A binder at this site had to cope with a surface where charged and greasy side chains lay close together. The target was the co-chaperone DjlA N-terminal domain-containing protein from Winogradskyella, and the site was a mostly helical patch mixing lysines with leucines, an isoleucine and a methionine. All structures and binding effects here are model predictions, and experiments might show otherwise.

Target sequence: MTVALLQHISYLFYAIAKADNTLSMDEYRSLTEILKRHWTSLDEEQIEVITTQFNALQKANRSPESCFDAFIAYVHQHPEEFTKALRTLLLRSANKIAYAFAKMSKNELHYIAKLSLEFKKINT

Starting antibody Fv: VH: EVQLVESGGGLVQPGRSLRLSCAASGFTFDYHIMHWVRQVPGKGLEWVSGILNNGGLTGYVKSVKGRFTISRDNAKNSLYLQMNSLRAEDTALYYCVKDTDLVIESDYDVSWGQGTLVTVSS VL: DIQMTQSPSTLSASVGDRVTITCRASQSINSDVAWYQQKPGKAPKFLIYKASNLHRGTPSRFSGSGDGTEFSLTISSLQPDDFATYYCLEDKYLAMTFGQGTKVEIK

Predicted starting complex, target first:
Amino acid sequence: MTVALLQHISYLFYAIAKADNTLSMDEYRSLTEILKRHWTSLDEEQIEVITTQFNALQKANRSPESCFDAFIAYVHQHPEEFTKALRTLLLRSANKIAYAFAKMSKNELHYIAKLSLEFKKINT
Amino acid sequence: EVQLVESGGGLVQPGRSLRLSCAASGFTFDYHIMHWVRQVPGKGLEWVSGILNNGGLTGYVKSVKGRFTISRDNAKNSLYLQMNSLRAEDTALYYCVKDTDLVIESDYDVSWGQGTLVTVSS
Amino acid sequence: DIQMTQSPSTLSASVGDRVTITCRASQSINSDVAWYQQKPGKAPKFLIYKASNLHRGTPSRFSGSGDGTEFSLTISSLQPDDFATYYCLEDKYLAMTFGQGTKVEIK
Repeated sequence: MTVALLQHISYLFYAIAKADNTLSMDEYRSLTEILKRHWTSLDEEQIEVITTQFNALQKANRSPESCFDAFIAYVHQHPEEFTKALRTLLLRSANKIAYAFAKMSKNELHYIAKLSLEFKKINT
Repeated sequence: EVQLVESGGGLVQPGRSLRLSCAASGFTFDYHIMHWVRQVPGKGLEWVSGILNNGGLTGYVKSVKGRFTISRDNAKNSLYLQMNSLRAEDTALYYCVKDTDLVIESDYDVSWGQGTLVTVSS
Repeated sequence: DIQMTQSPSTLSASVGDRVTITCRASQSINSDVAWYQQKPGKAPKFLIYKASNLHRGTPSRFSGSGDGTEFSLTISSLQPDDFATYYCLEDKYLAMTFGQGTKVEIK
């Protein structure tokens, strides 16, 4: 995976994690656990790209909506990078983040719903 | 016009199973969370279960967890509730409920069907 | 789990009265409260969303207020059509948590 793809995945994860405008250390640990458990093809340097970008977005207090829109714009520009396997992994990860960070509030579920519909538009 | 038509209710003995269906029309089905809500006649409303637009997330009230399974078929615009190990306290009118649009954030409209009656009695 | 405590459970009133129904959440739910009206033999009718916004078709005599844990529904001048049971609903999460209902009866 490219650095650009990993950074944009961070936008998605941040948008879901920040949707209720709360983020705790326990919820942050949940992100690293999700990456290590389910993103087994990534090495430590690639995981660090995601976590570094996530932390930068949090420090800048970026809005969840702006980050989600940036991710979706990247999907539209690079649909070939979003294979069926990656789309499945992203949706599964998004569900786990929504549960871990905000106990399935509708603010996160809104982003998951839009994500599923955008991925449905990809023919492959 | 939104339409939600429930079916599959009836009289059954405790321990048996039923499958409820809800046929949906008049809206973009896969933009919405869908729910089952039940009401004992003359009593209050109780949420039973909910399901995300893509089917990837579900929730249940504690009393039905492990016994009931919510599902949806977006190609058929249909919502389902599989009810196993039915008990007398499951006796109620079961409503299909369309939650607000998850995609069009300002469209706050919740719609209910007319319900299908489930009676669990010896 | 969130609990919604609604009061009173029954309210007797006359046409023209101002009535207020209250609802308390066990934890903060911001403004994520809806109000429903239900008449016997009918499905619930959506009245108010986000604590204070009238759903289309809700008469202007209905109003809602509140934020955090305490919410109210007010009918400024009760009409014959308003005798019904009213429910508050927490809708912040996937689960829909209802109050127990308030029956508004003719005095």

Numbering is sequential along each chain. Binder residues are marked VH or VL, and all others belong to the target.

## VH Asp30 and VL Lys92

The first mutant had arginine in place of both VH Asp30 and VL Lys92, and its predicted effect on binding, relative to the starting design, was to reduce it. VL Arg92 kept the lysine's salt bridge to Asp20 and its backbone hydrogen bond with Lys106. VH Arg30, however, lost the aspartate's salt bridge to Lys120 and lay against Leu117, while VH Asn53 lost its hydrogen bond to Ser116. The charge reversal was the likelier cause, though it was not tested alone.

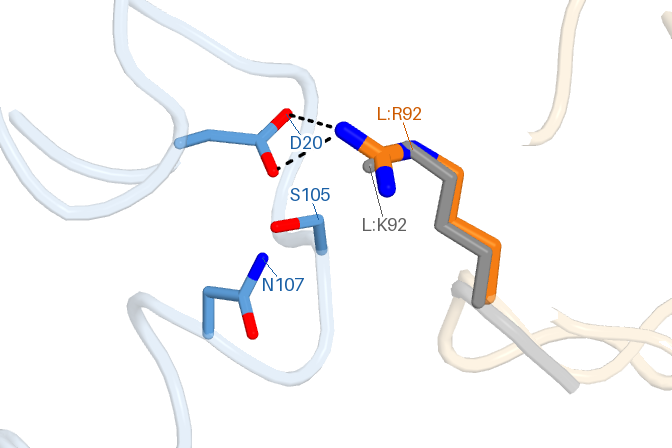
Arginine in place of VL Lys92 near Asp20, Ser105 and Asn107, with the old side chain gray, the new one orange and target residues blue. In every panel, a dashed line is a polar contact in that particular model; the discussion ignores those that don't recur across predictions.

## VH Leu102

Valine in place of VH Leu102 had the predicted consequence of strengthened binding. The leucine in this CDR-H3 position had touched Ala113 and made a backbone hydrogen bond to His110. Valine gave up that bond but nestled against both residues, and VH Ile33 gained contact with Leu109. The shorter side chain may have let the loops settle differently against the helix. This mutant became the current lead.

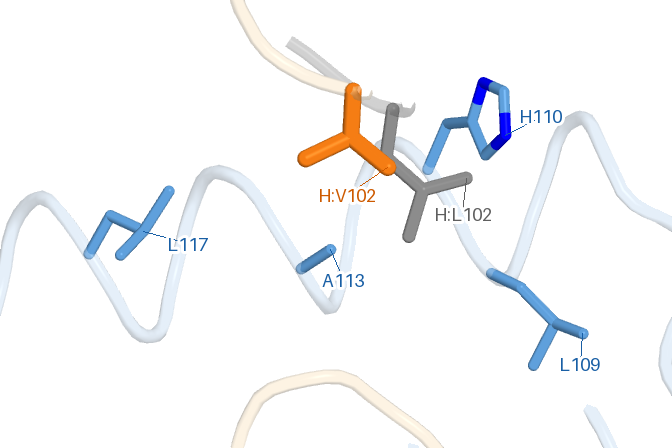
Valine in place of VH Leu102, with Leu109, His110, Ala113 and Leu117.

## VH Leu57 and VL Asp91

What arginine in place of VH Leu57 and glutamine in place of VL Asp91 did to modelled binding was weaken it greatly. Arginine left the leucine's spot against Asn95 and Met104 for Tyr99. Neutral glutamine only grazed Lys106, with which the aspartate had formed a salt bridge in the current lead, and VL Lys92 lost its bridge to Asp20. Either swap could have been responsible, and neither was kept.

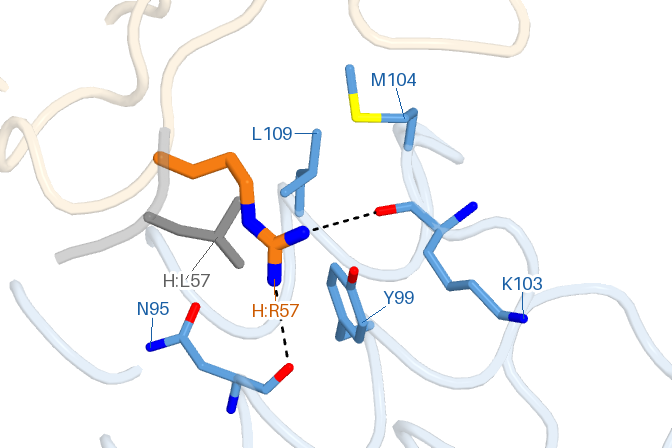
Arginine in place of VH Leu57, with Asn95, Tyr99, Lys103, Met104 and Leu109.

## VH Leu52 and VL Asp91

Phenylalanine in place of VH Leu52 plus glutamate in place of VL Asp91, compared with the current lead, produced far looser predicted binding. The mutant could not be placed reliably on the target, so its contacts were unknown. The leucine had rested against Leu109 and Ile112, where a rigid ring may not have fitted, but the longer acid beside Lys106 could also have contributed.

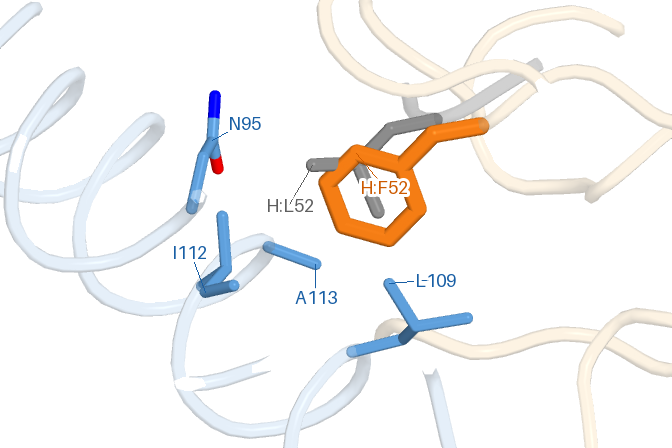
Phenylalanine in place of VH Leu52, with Asn95, Leu109, Ile112 and Ala113.

## VH Asp30

The expected effect of tryptophan in place of VH Asp30 was to reduce binding relative to the current lead. The ring lay across Leu117 and Lys120 but could not supply the aspartate's salt bridge. With no other swap involved, this suggested that pairing with the lysine's charge was worth more than added nonpolar contact, consistent with the arginine result.

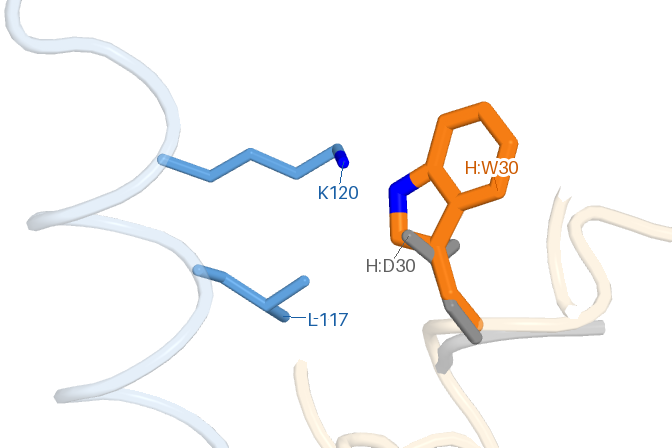
Tryptophan in place of VH Asp30, with Leu117 and Lys120.

## VL Leu94

With valine in place of VL Leu94, the computed consequence was severely weakened binding. The leucine had touched Met104 and Leu109 while its backbone hydrogen-bonded to that of Met104. No dependable structure emerged for the mutant's complex. Valine is shorter and branches nearer the backbone, so it may have fallen short of the hydrophobic patch or disturbed CDR-L3.

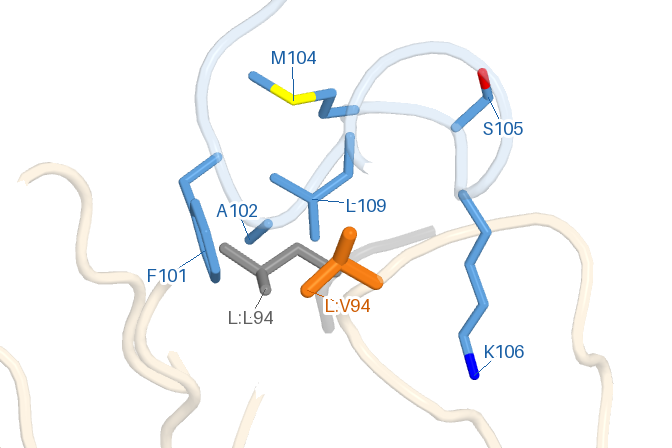
Valine in place of VL Leu94, with Phe101, Ala102, Met104, Ser105, Lys106 and Leu109.

## VH Thr100

Tyrosine in place of VH Thr100 left predicted binding essentially as it was. Threonine had only brushed His110, whereas tyrosine lay against Lys106, and VH Val102 and VH Val103 gained backbone hydrogen bonds to His110. Meanwhile VH Ile33 lost Leu109 and VH Val102 lost Ala113. Gains and losses apparently cancelled, and the current lead stood.

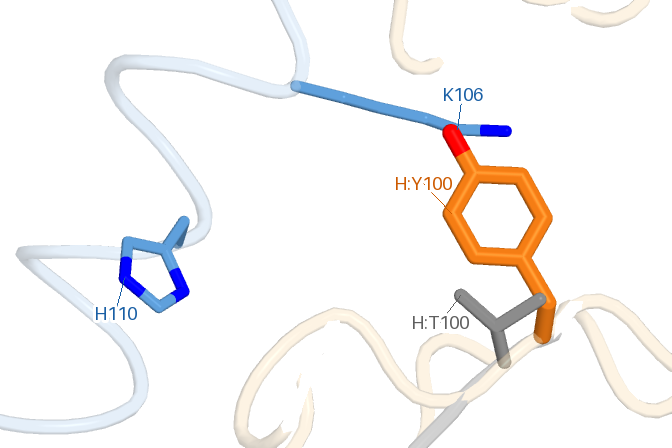
Tyrosine in place of VH Thr100, with Lys106 and His110.

## VH Asp30 and VL Lys92 again

Glutamate in place of VH Asp30 and proline in place of VL Lys92 produced much looser modelled binding than the current lead. The mutant's position on the target was too uncertain for contacts to be read. Glutamate retained the negative charge, so proline was the stronger suspect: it cannot form a salt bridge with Asp20, and it constrains a backbone that had hydrogen-bonded with Lys106.

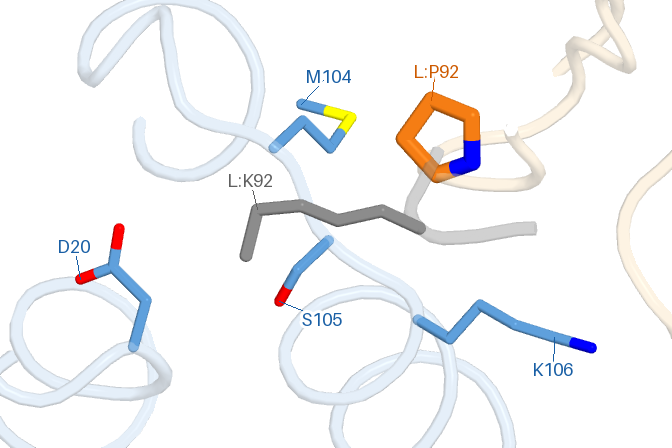
Proline in place of VL Lys92, with Asp20, Met104, Ser105 and Lys106.

## VH Leu57 and VH Glu105

What isoleucine in place of VH Leu57 and threonine in place of VH Glu105 did to predicted binding was improve it. Isoleucine kept the contacts with Asn95 and Met104 and also reached Leu109 and Ile112. Threonine made no lasting contact but removed a negative charge near the target's Glu65. Fuller packing, relief of repulsion or both could explain the gain, which came despite VL Leu94 losing its backbone bond to Met104. Both swaps entered the current lead.

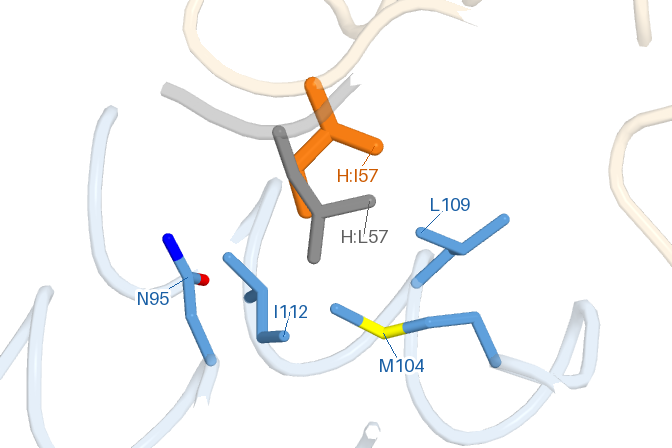
Isoleucine in place of VH Leu57, with Asn95, Met104, Leu109 and Ile112.

## VH Val102 and VL Asp91

The modelled consequence of phenylalanine in place of VH Val102, together with glutamate in place of VL Asp91, was weakened binding. The ring kept His110 and Ala113 and extended to Lys114 and Leu117. The glutamate, like the aspartate in the current lead, hardly reached Lys106. The contacts did not explain the decline, and both swaps were dropped.

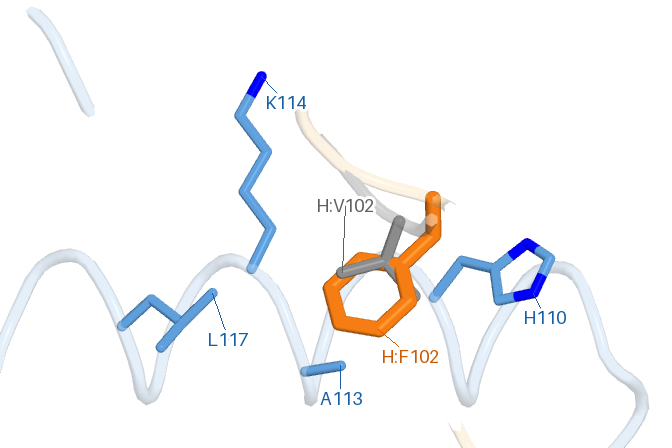
Phenylalanine in place of VH Val102, with His110, Ala113, Lys114 and Leu117.

## VH Ile57 and VH Val102

Leucine in place of both VH Ile57 and VH Val102 was predicted to weaken binding against the current lead. VH Leu102 regained its backbone bond to His110 and touched Leu109 and Ala113, but VH Leu57 held only Met104. VH Ile33 and VL Leu94 also lost Leu109. Thinner coverage of the hydrophobic patch plausibly outweighed the gains, and the current lead was retained.

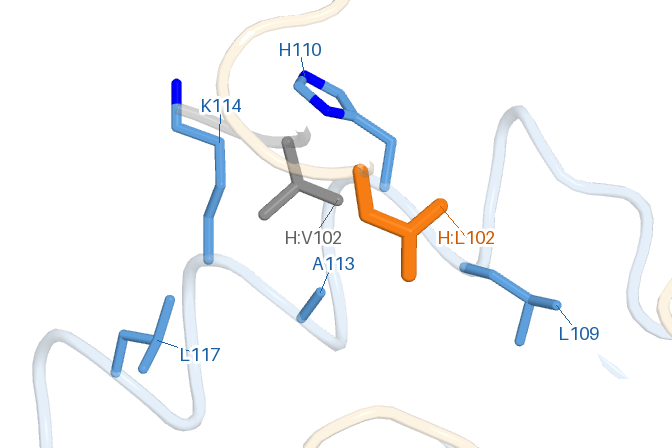
Leucine in place of VH Val102, with Leu109, His110, Ala113, Lys114 and Leu117.

## VH Tyr31 and VH Ile33

Arginine in place of VH Tyr31 and lysine in place of VH Ile33, compared with the current lead, produced looser computed binding. Tyrosine had covered Leu117, and isoleucine had met Lys106 and Leu109, but their replacements only skimmed the leucines. Lys106 lost its salt bridge to VH Asp99 and paired with VL Asp32 and VL Asp91 instead. Positive charges probably suited these greasy spots on a lysine-rich face poorly, and neither was adopted.

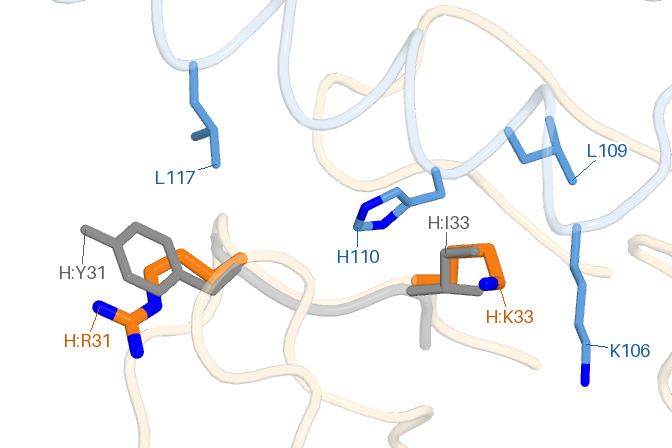
Lysine in place of VH Ile33 and arginine in place of VH Tyr31, with Lys106, Leu109, His110 and Leu117.

## VH Asn53 and VL Tyr93

The predicted effect of aspartate in place of both VH Asn53 and VL Tyr93 was to reduce binding sharply. No trustworthy arrangement of the complex was found. The asparagine had hydrogen-bonded to Ser116 and the backbone of Ala113, and the tyrosine had lain along Lys103 and Ser105. Aspartate lacks both the amide's hydrogen-bond donor and the ring's broad surface, and either loss may have mattered.

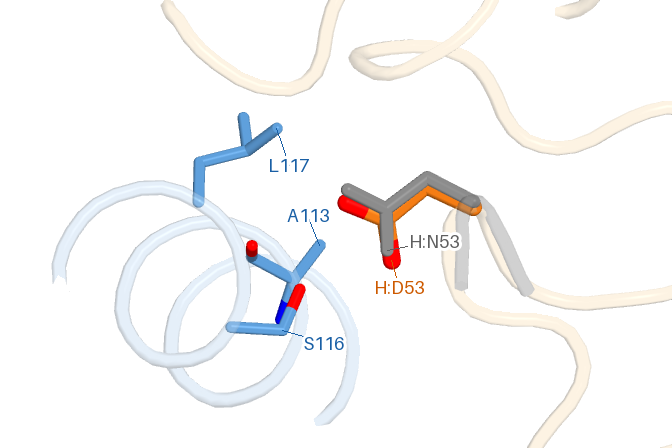
Aspartate in place of VH Asn53, laid onto the earlier design's pose, with Ala113, Ser116 and Leu117.

## VH Thr100 and VH Val102

Tyrosine in place of VH Thr100 with leucine in place of VH Val102 had the expected consequence of strengthened binding. Tyrosine again leaned on Lys106. Leucine added Lys106 and Leu109 to the valine's contacts and restored the backbone bond to His110, although VH Ile33, VH Ile57 and VL Leu94 all lost Leu109. Neither residue had helped in earlier mutants, so their value apparently depended on each other or on the surrounding swaps. Both were kept.

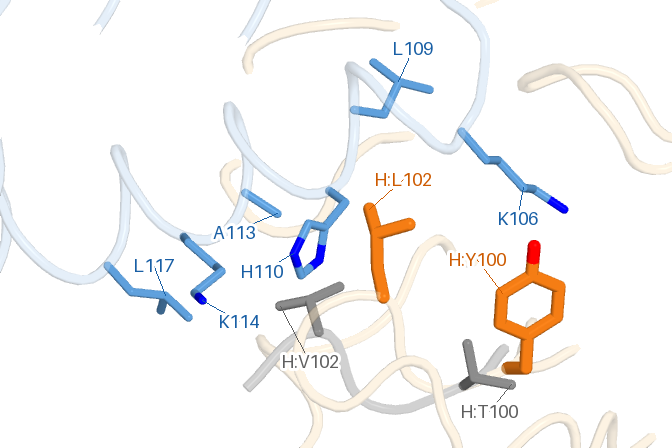
Leucine in place of VH Val102 and tyrosine in place of VH Thr100, with Lys106, Leu109, His110, Ala113, Lys114 and Leu117.

## The resulting design

That last mutant was the best overall, with a confidently modelled interface and far stronger predicted binding than the start. It differed from the start by VH Ile57, VH Tyr100 and VH Thr105, since VH position 102 had returned to leucine.

Final Fv: VH: EVQLVESGGGLVQPGRSLRLSCAASGFTFDYHIMHWVRQVPGKGLEWVSGILNNGGITGYVKSVKGRFTISRDNAKNSLYLQMNSLRAEDTALYYCVKDYDLVITSDYDVSWGQGTLVTVSS VL: DIQMTQSPSTLSASVGDRVTITCRASQSINSDVAWYQQKPGKAPKFLIYKASNLHRGTPSRFSGSGDGTEFSLTISSLQPDDFATYYCLEDKYLAMTFGQGTKVEIK

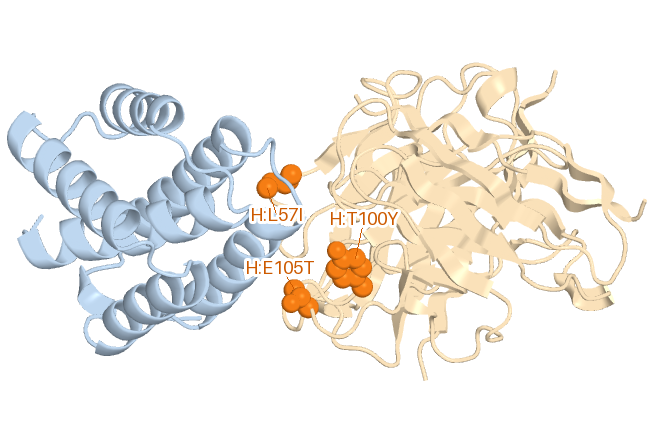
The final complex, with the target pale blue, the binder pale orange and side chains that differ from the start as orange spheres.

The predictions favored a binder that answered the target's charges, with VH Asp30 at Lys120, VH Asp99 at Lys106 and VL Lys92 at Asp20, and with neutral VH Thr105 replacing the acid near Glu65. Lys106 was a hub, also engaged by VH Ile33, VH Tyr100 and VL Asp91. The hydrophobic stretch from Met104 to Ala113 suited medium aliphatic side chains at VH 52, 57 and 102, with the choice at 102 depending on context. The favored designs also kept aromatic VH Tyr31 and VL Tyr93, the hydrogen-bonding amide of VH Asn53, and leucine at VL 94.

The clearest things to avoid were tryptophan in place of VH Asp30 and valine in place of VL Leu94. Paired swaps argued less directly against positive charges at VH 30, 31, 33 and 57, phenylalanine at VH 52 or 102, aspartate at VH 53 or VL 93, longer side chains at VL 91 and proline at VL 92.